# Side-chain replacements in a nanobody against a DUF4333 protein

The target is a DUF4333 domain-containing protein from Streptomyces sp. TRM68367.

Target sequence: MAAVAGVITYVLAGKDLQHTTLDRLGLKVKVDGHPAVDRTILEARIEGWYNPLPWIGRKIHDVSCPAHLKAVVGTEEMCTARTDDGRVSIPVRVVRIEGDPTKVKVFWKFER

Starting nanobody, numbered sequentially rather than by an antibody scheme: EVQLQASGGGFVQPGGSLRLSCAASGYIFDFAYVGWFRQAPGKEREFVSAISGGGEVITYYADSVKGRFTISRDNSKNTVYLQMNSLRAEDTATYYCAPAFRKNGKLVPVSYFYWGQGTQVTVSS

Modelled complex:
Amino acid sequence: MAAVAGVITYVLAGKDLQHTTLDRLGLKVKVDGHPAVDRTILEARIEGWYNPLPWIGRKIHDVSCPAHLKAVVGTEEMCTARTDDGRVSIPVRVVRIEGDPTKVKVFWKFER
Amino acid sequence: EVQLQASGGGFVQPGGSLRLSCAASGYIFDFAYVGWFRQAPGKEREFVSAISGGGEVITYYADSVKGRFTISRDNSKNTVYLQMNSLRAEDTATYYCAPAFRKNGKLVPVSYFYWGQGTQVTVSS
Repeated sequence: MAAVAGVITYVLAGKDLQHTTLDRLGLKVKVDGHPAVDRTILEARIEGWYNPLPWIGRKIHDVSCPAHLKAVVGTEEMCTARTDDGRVSIPVRVVRIEGDPTKVKVFWKFER
Repeated sequence: EVQLQASGGGFVQPGGSLRLSCAASGYIFDFAYVGWFRQAPGKEREFVSAISGGGEVITYYADSVKGRFTISRDNSKNTVYLQMNSLRAEDTATYYCAPAFRKNGKLVPVSYFYWGQGTQVTVSS
């Protein structure tokens, strides 16, 4: 059981790296002419994966991202959220992009 | 991206019951919540119920449905359910499910852009 718990912790801690596939409808979201990950996707994913286990991250709500995340490697933005102790800043960055023009897979990361 | 599809609607008499299902092609619980929303003709979309995607099971209900509707999830089937009992004419609407998150004390869905078609519930004599 300890080895399984260690693997689960490793896998879930790694969910700070997210991927979103932009196709059909998602390709219509644009920033400066580039495809972008819709900010509400960022907000919902961050709230969902910031605290997957009690010892990974902390409980947050009211995640607010100021803009859609432009699908260009190195794009950054600062999201915010609330905790029991006040507000926290959550940096978000595009780390890799894969796929073709009809199906763009955006790898993006948030910091805990 | 994950698209959530609502199903299970139909015609029912007042006092009747229906169970709605929400399923997706990808893992439905990658978001903080999955929420049910409804829209009647000529009205704005309104929140109905939500359930947390992972971790502790946390549920929310609009006041208008508390005690009559029950939300649940089955992780092994990648599905969220809405059991609707004691249905009334005012429950008539198209029902949608969508990923959601908590903002300003309310359950806010992801952009409408990502919603599926929904399922019609009609409660009539």

Every structure and every effect on binding described here is a computed prediction, not a measurement.

## Step 1: N104D and F113I

Together, the CDR3 replacements N104D and F113I are predicted to stabilize the complex, and this variant replaces the starting design as the reference.

Binder F113 rests against target K28 and V29, whereas the smaller isoleucine only grazes L25 and V29. Binder D104 keeps the backbone hydrogen bond to target D62, although it brings two negative charges close. Elsewhere, framework E1 gains a hydrogen bond to the backbone of target G26. These mixed changes do not clearly explain the gain.

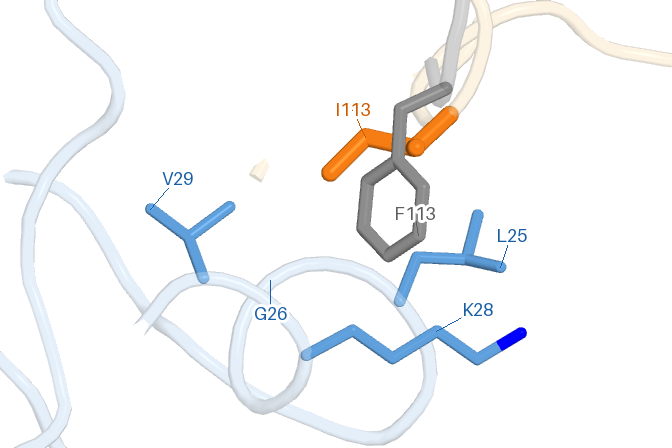
F113I, with the old side chain in gray, the new one in orange, and target L25, G26, K28 and V29 in blue. The close-ups each come from a single predicted structure, whose polar contacts are dashed; the text goes by what most predictions agree on, which may be fewer bonds.

## Step 2: Y27L and R102L

Pairing Y27L in CDR1 with R102L in CDR3 is expected to reduce affinity sharply, so the reference stands.

Neither residue at position 27 holds a steady target contact. Leucine at 102 keeps the backbone hydrogen bond to target E47, but loses arginine's packing against H61 and its backbone pairing with D62. Arginine may help seat the loop beside these acidic residues, though Y27L could share the blame.

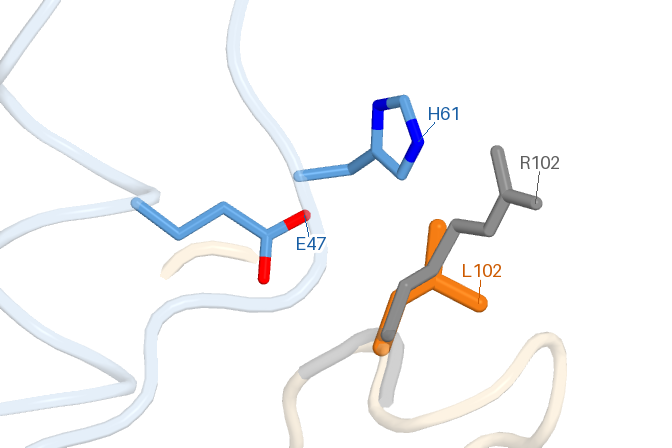
R102L beside target E47 and H61.

## Step 3: D30S

On its own, D30S in CDR1 is predicted to destabilize the complex greatly. Aspartate stays.

Serine preserves the packing against target R45 and the backbone hydrogen bond to W49, and adds one to R45, so the contacts do not account for the loss. One inference is that a negative charge matters near the target's positive K15 and R45.

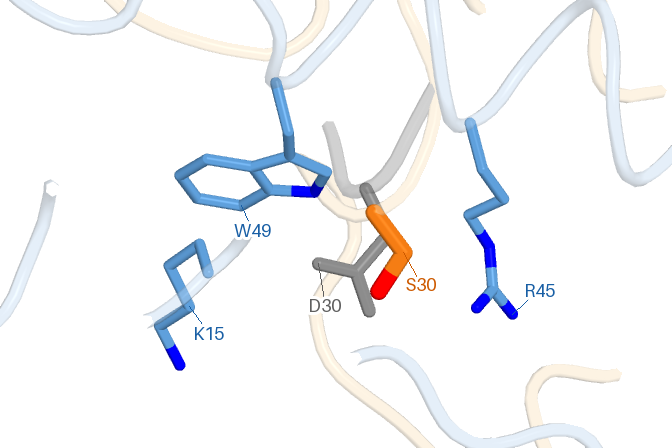
D30S with target K15, R45 and W49.

## Step 4: F29W and F101N

F29W in CDR1 and F101N in CDR3 are expected to reduce affinity substantially, and both are dropped.

Tryptophan turns a glancing contact with target W49 into closer packing. Binder F101 lies across target T40, E43 and A44; asparagine retains the A44 contact and hydrogen-bonds to the T40 backbone. Binder F31 also loses target I41. A polar amide may be costly to bury against this helix, or the larger tryptophan may displace CDR1.

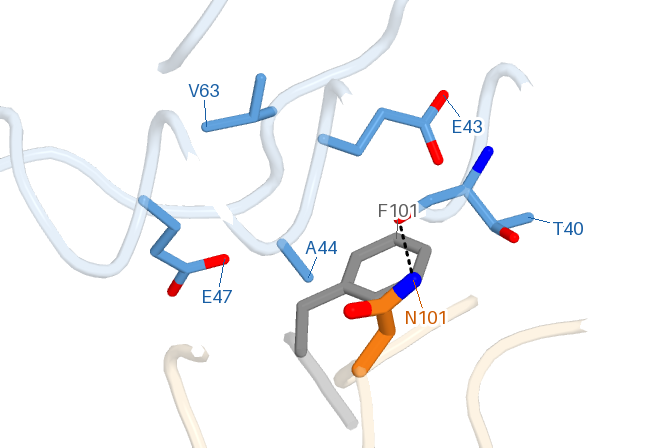
F101N among target T40, E43, A44, E47 and V63.

## Step 5: I58T

The CDR2 replacement I58T is expected to enhance affinity, and it joins the reference.

Neither isoleucine nor threonine makes a lasting contact with the target, so the interface offers no explanation. Threonine is similarly branched but more polar, which might suit the nanobody's own surface.

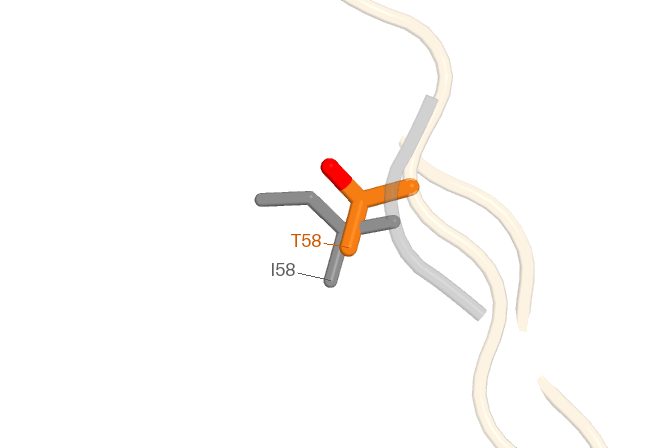
I58T, with no target residue near enough to draw.

## Step 6: F31Y and F101A

Combining F31Y in CDR1 with F101A in CDR3 is predicted to stabilize the complex. Both are carried forward.

Tyrosine keeps phenylalanine's packing against target A44 and R45, gives up I41, and adds a hydrogen bond to R45. Alanine at 101 touches only target A44, releasing T40 and E43. Binder E1 also gains a salt bridge to target R45 and hydrogen bonds to the T21 backbone. The new polar contacts plausibly outweigh the lost packing, but neither replacement can be credited alone.

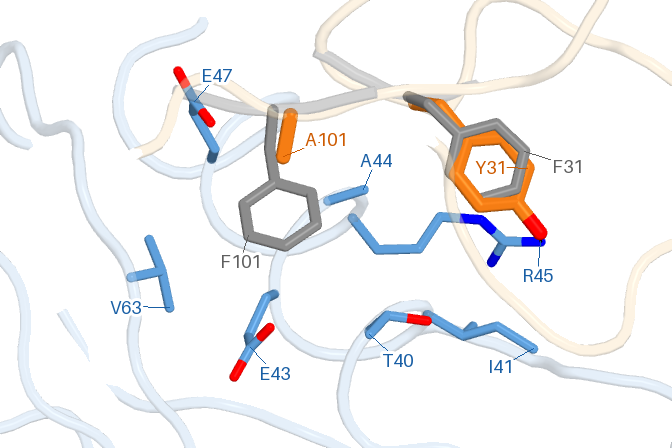
F31Y and F101A along target T40, I41, E43, A44 and R45.

## Step 7: R102H and K103E

The adjacent CDR3 replacements R102H and K103E are predicted to destabilize the complex severely and are not kept.

In the reference, the backbone of binder R102 hydrogen-bonds to target E47 and D62, while K103 forms a salt bridge with target E43 and bonds to the V63 backbone. The variant cannot be placed reliably, so its contacts are unknown. Removing positive charges and adding a negative one probably suits this acidic patch poorly.

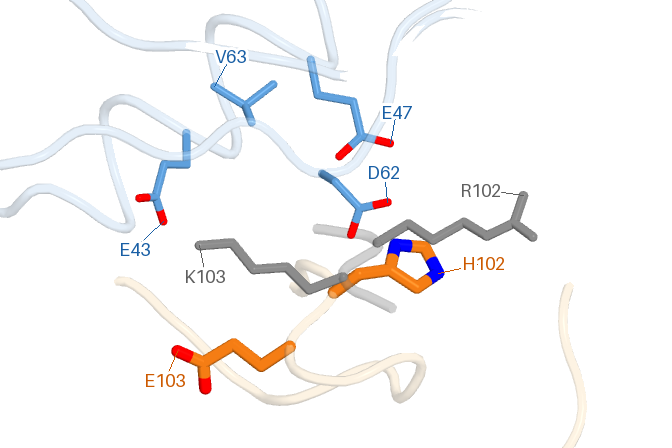
R102H and K103E laid onto the reference pose, near target E43, E47, D62 and V63.

## Step 8: Y112K and I113V

Y112K with I113V, both in CDR3, is expected to reduce affinity, leaving the reference unchanged.

Binder Y112 covers target K28, V29 and D38; lysine keeps V29 and D38 but loses K28, whose charge it shares. Binder I113, which now sits against target I41, becomes a valine that merely brushes L25. Thinner hydrophobic packing is a possible cause, as is the loss of binder E1's salt bridge.

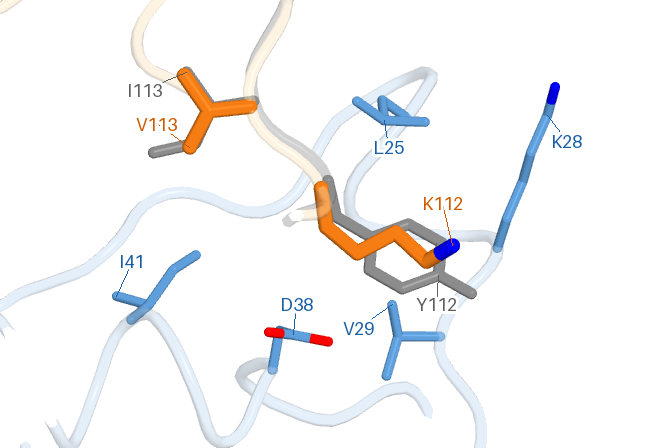
Y112K and I113V with target L25, K28, V29, D38 and I41.

## Step 9: K103H and D104N

In CDR3, K103H and the reversion D104N are predicted to destabilize the complex. Neither is adopted.

Histidine, shorter and mostly neutral, offers target E43 a hydrogen bond in place of lysine's salt bridge and no longer reaches V63. Binder N104 keeps the backbone bond to target D62 and removes the like-charge pairing. This makes position 103 the likelier cause, although CDR1 contacts also shift.

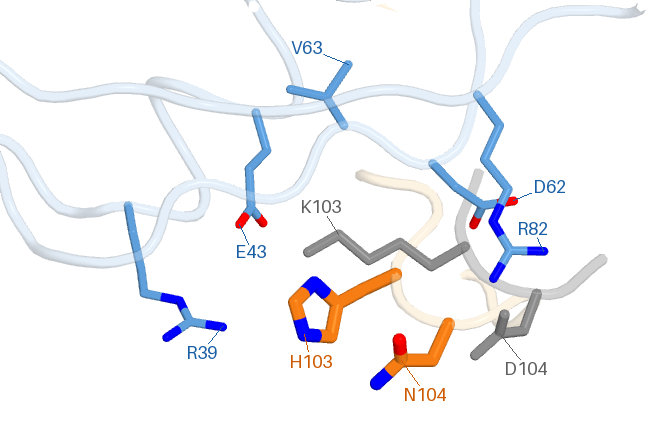
K103H and D104N near target R39, E43, D62, V63 and R82.

## Step 10: Y31W and A101R

Enlarging two side chains through Y31W and A101R is expected to reduce affinity, so the reference holds.

Tryptophan adds packing against target I41 but lacks tyrosine's hydrogen bond to R45. Arginine spans target T40, E43 and A44 and forms a salt bridge with E43. Meanwhile, binder E1 loses its salt bridge to target R45. The added contacts apparently fail to repay the polar ones lost around R45.

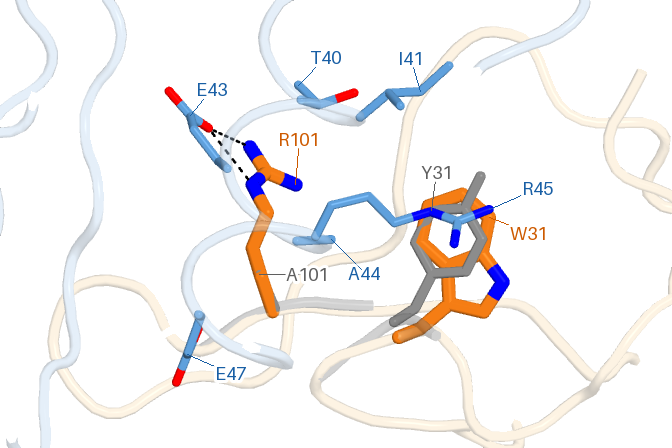
Y31W and A101R facing target T40, I41, E43, A44, R45 and E47.

## Step 11: D30Y and I113M

D30Y in CDR1 plus I113M in CDR3 is predicted to destabilize the complex strongly, and the pair is discarded.

Tyrosine still lies against target R45 and W49, but lacks aspartate's charge and the side-chain hydrogen bond it now makes to W49. Methionine trades target I41 for L25 and V29, while binder Y112 loses V29 and D38. Either site could contribute, though step 3 points toward the missing carboxylate.

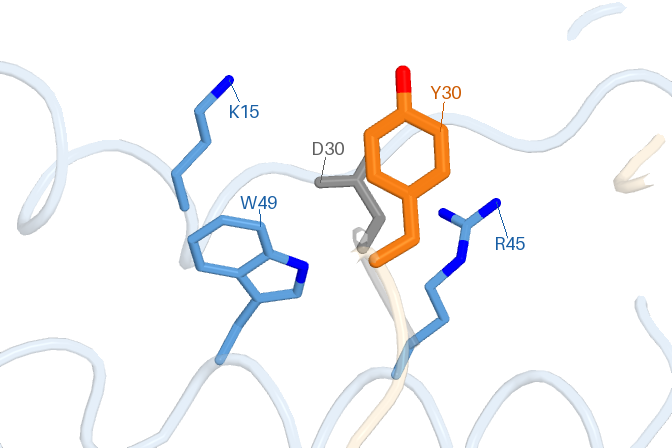
D30Y beside target K15, R45 and W49.

## Step 12: F29Y and Y112W

The aromatic replacements F29Y and Y112W are expected to reduce affinity and are set aside.

In CDR1, Y29 skims target W49, where F29 has no steady contact. In CDR3, W112 loses tyrosine's hold on target K28, V29 and D38, and neighbouring I113 leaves target I41. The larger ring may not fit this surface.

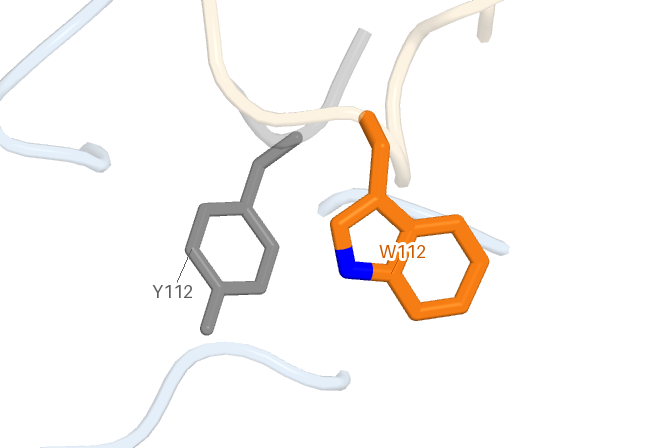
Y112W, with the old binder laid onto the new pose and no target residue close enough to draw.

## Step 13: Y31L

Y31L alone is predicted to destabilize the complex greatly, so tyrosine remains in CDR1.

Leucine has neither the flat ring that lies against target A44 and R45 nor a hydroxyl for hydrogen bonding. No dependable binding geometry emerges for the variant, which suggests that tyrosine helps anchor the loop.

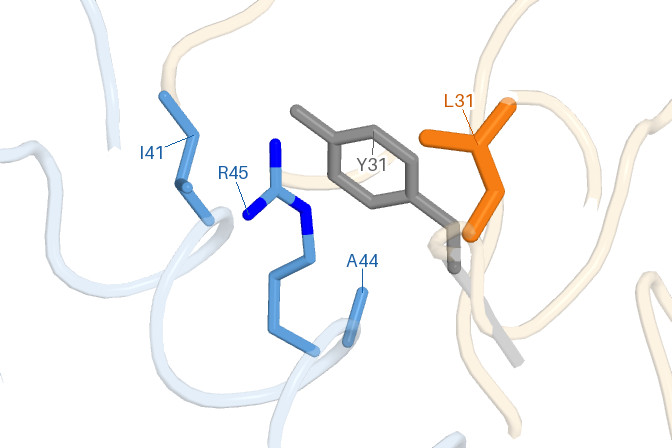
Y31L superimposed on the reference pose, with target I41, A44 and R45.

## Step 14: Y31K and Y114K

Introducing lysines through Y31K and Y114K is expected to reduce affinity steeply. The reference is retained.

The variant's placement is too uncertain to assign contacts. In the reference, CDR3 residue Y114 only grazes target L25, so position 31 is the stronger suspect: lysine removes the ring and would put positive charge beside target R45.

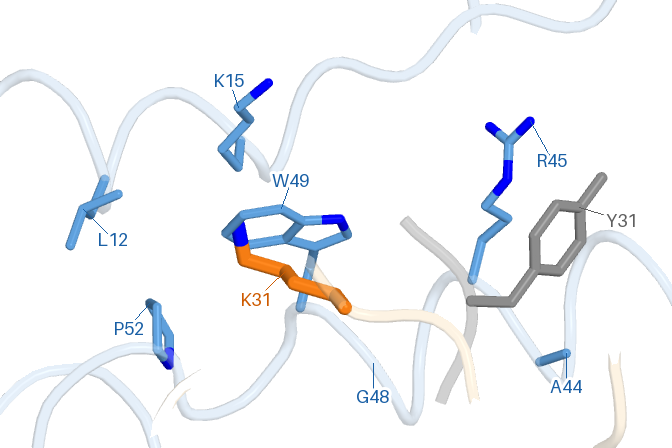
Y31K laid onto the reference pose, near target K15, A44, R45, G48 and W49.

## Step 15: K103R

K103R in CDR3 is predicted to destabilize the complex, and lysine stays.

Arginine preserves the salt bridge to target E43 and the bond to the V63 backbone, but loses lysine's packing against E43. Binder Y112 and I113 also lose packing. Charge alone seems insufficient, perhaps because the broader side chain shifts the loop.

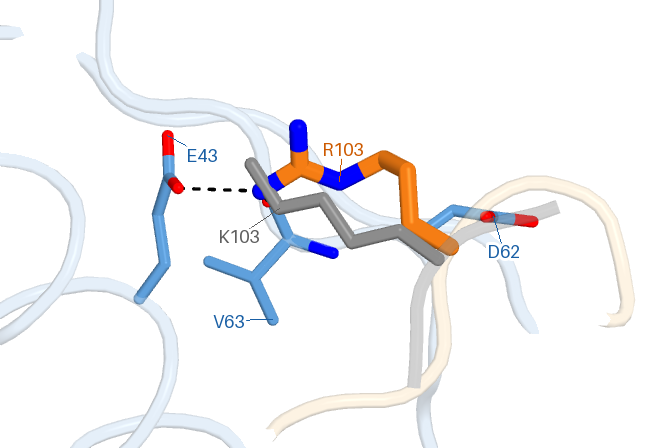
K103R with target E43, D62 and V63.

## Step 16: D30L and A32K

The CDR1 pair D30L and A32K is expected to reduce affinity markedly and is not carried forward.

Leucine keeps the backbone bond to target W49 but loses aspartate's side-chain bond and packing there. Lysine still touches target E47 but loses alanine's backbone pairing with A44, and binder R102 loses its pairing with target D62. The missing carboxylate and added bulk may both contribute.

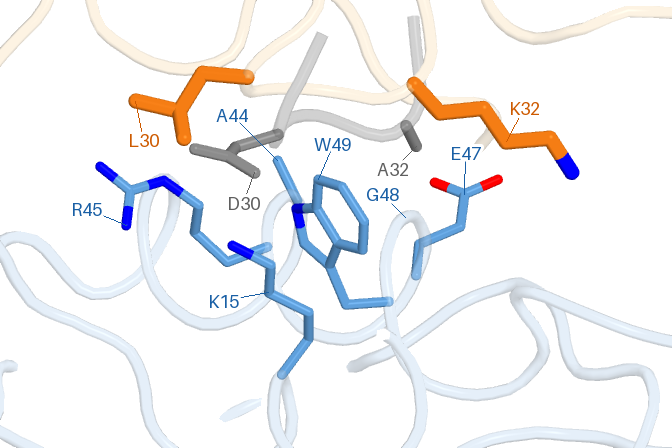
D30L and A32K among target K15, A44, R45, E47, G48 and W49.

## The final design: F31Y, I58T, F101A, N104D and F113I

The best design is the reference set in step 6. Together, its replacements are expected to enhance affinity greatly over the start, and its modelled interface is confident.

Final sequence: EVQLQASGGGFVQPGGSLRLSCAASGYIFDYAYVGWFRQAPGKEREFVSAISGGGEVTTYYADSVKGRFTISRDNSKNTVYLQMNSLRAEDTATYYCAPAARKDGKLVPVSYIYWGQGTQVTVSS

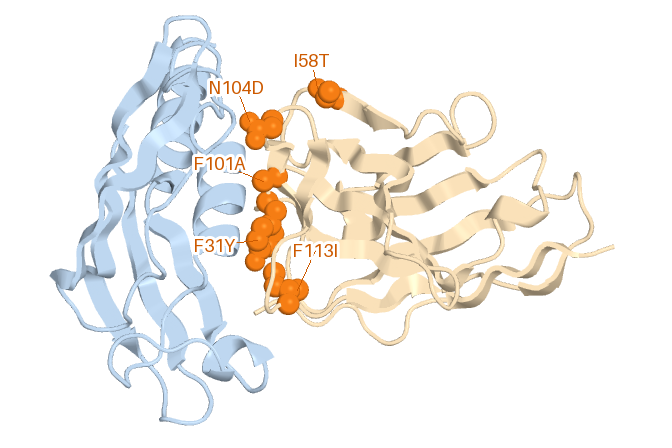
The final complex, with the target pale blue, the binder pale orange, and side chains that differ from the start as orange spheres.

## What this target wants from a binder

The predictions favor CDR1 and CDR3 gripping the target helix from T40 to W49, with binder E1 reaching target T21 and R45. In CDR1, single replacements support aspartate at 30 and tyrosine at 31, both beside target R45. A small residue at 32 may permit backbone pairing with target A44.

In CDR3, they favor R102 and K103 facing the target's acidic E43, E47 and D62, with lysine preferred even over arginine at 103. Alanine serves at 101 alongside Y31, while binder V110, Y112 and I113 supply packing around target V29, T40 and I41. Most CDR3 preferences come from paired replacements and are less certain. Away from the interface, threonine is favored over isoleucine at 58.

The predictions argue against removing the carboxylate at 30, the ring at 31 or the positive charges at 102 and 103, and against assuming that a larger side chain will improve the fit.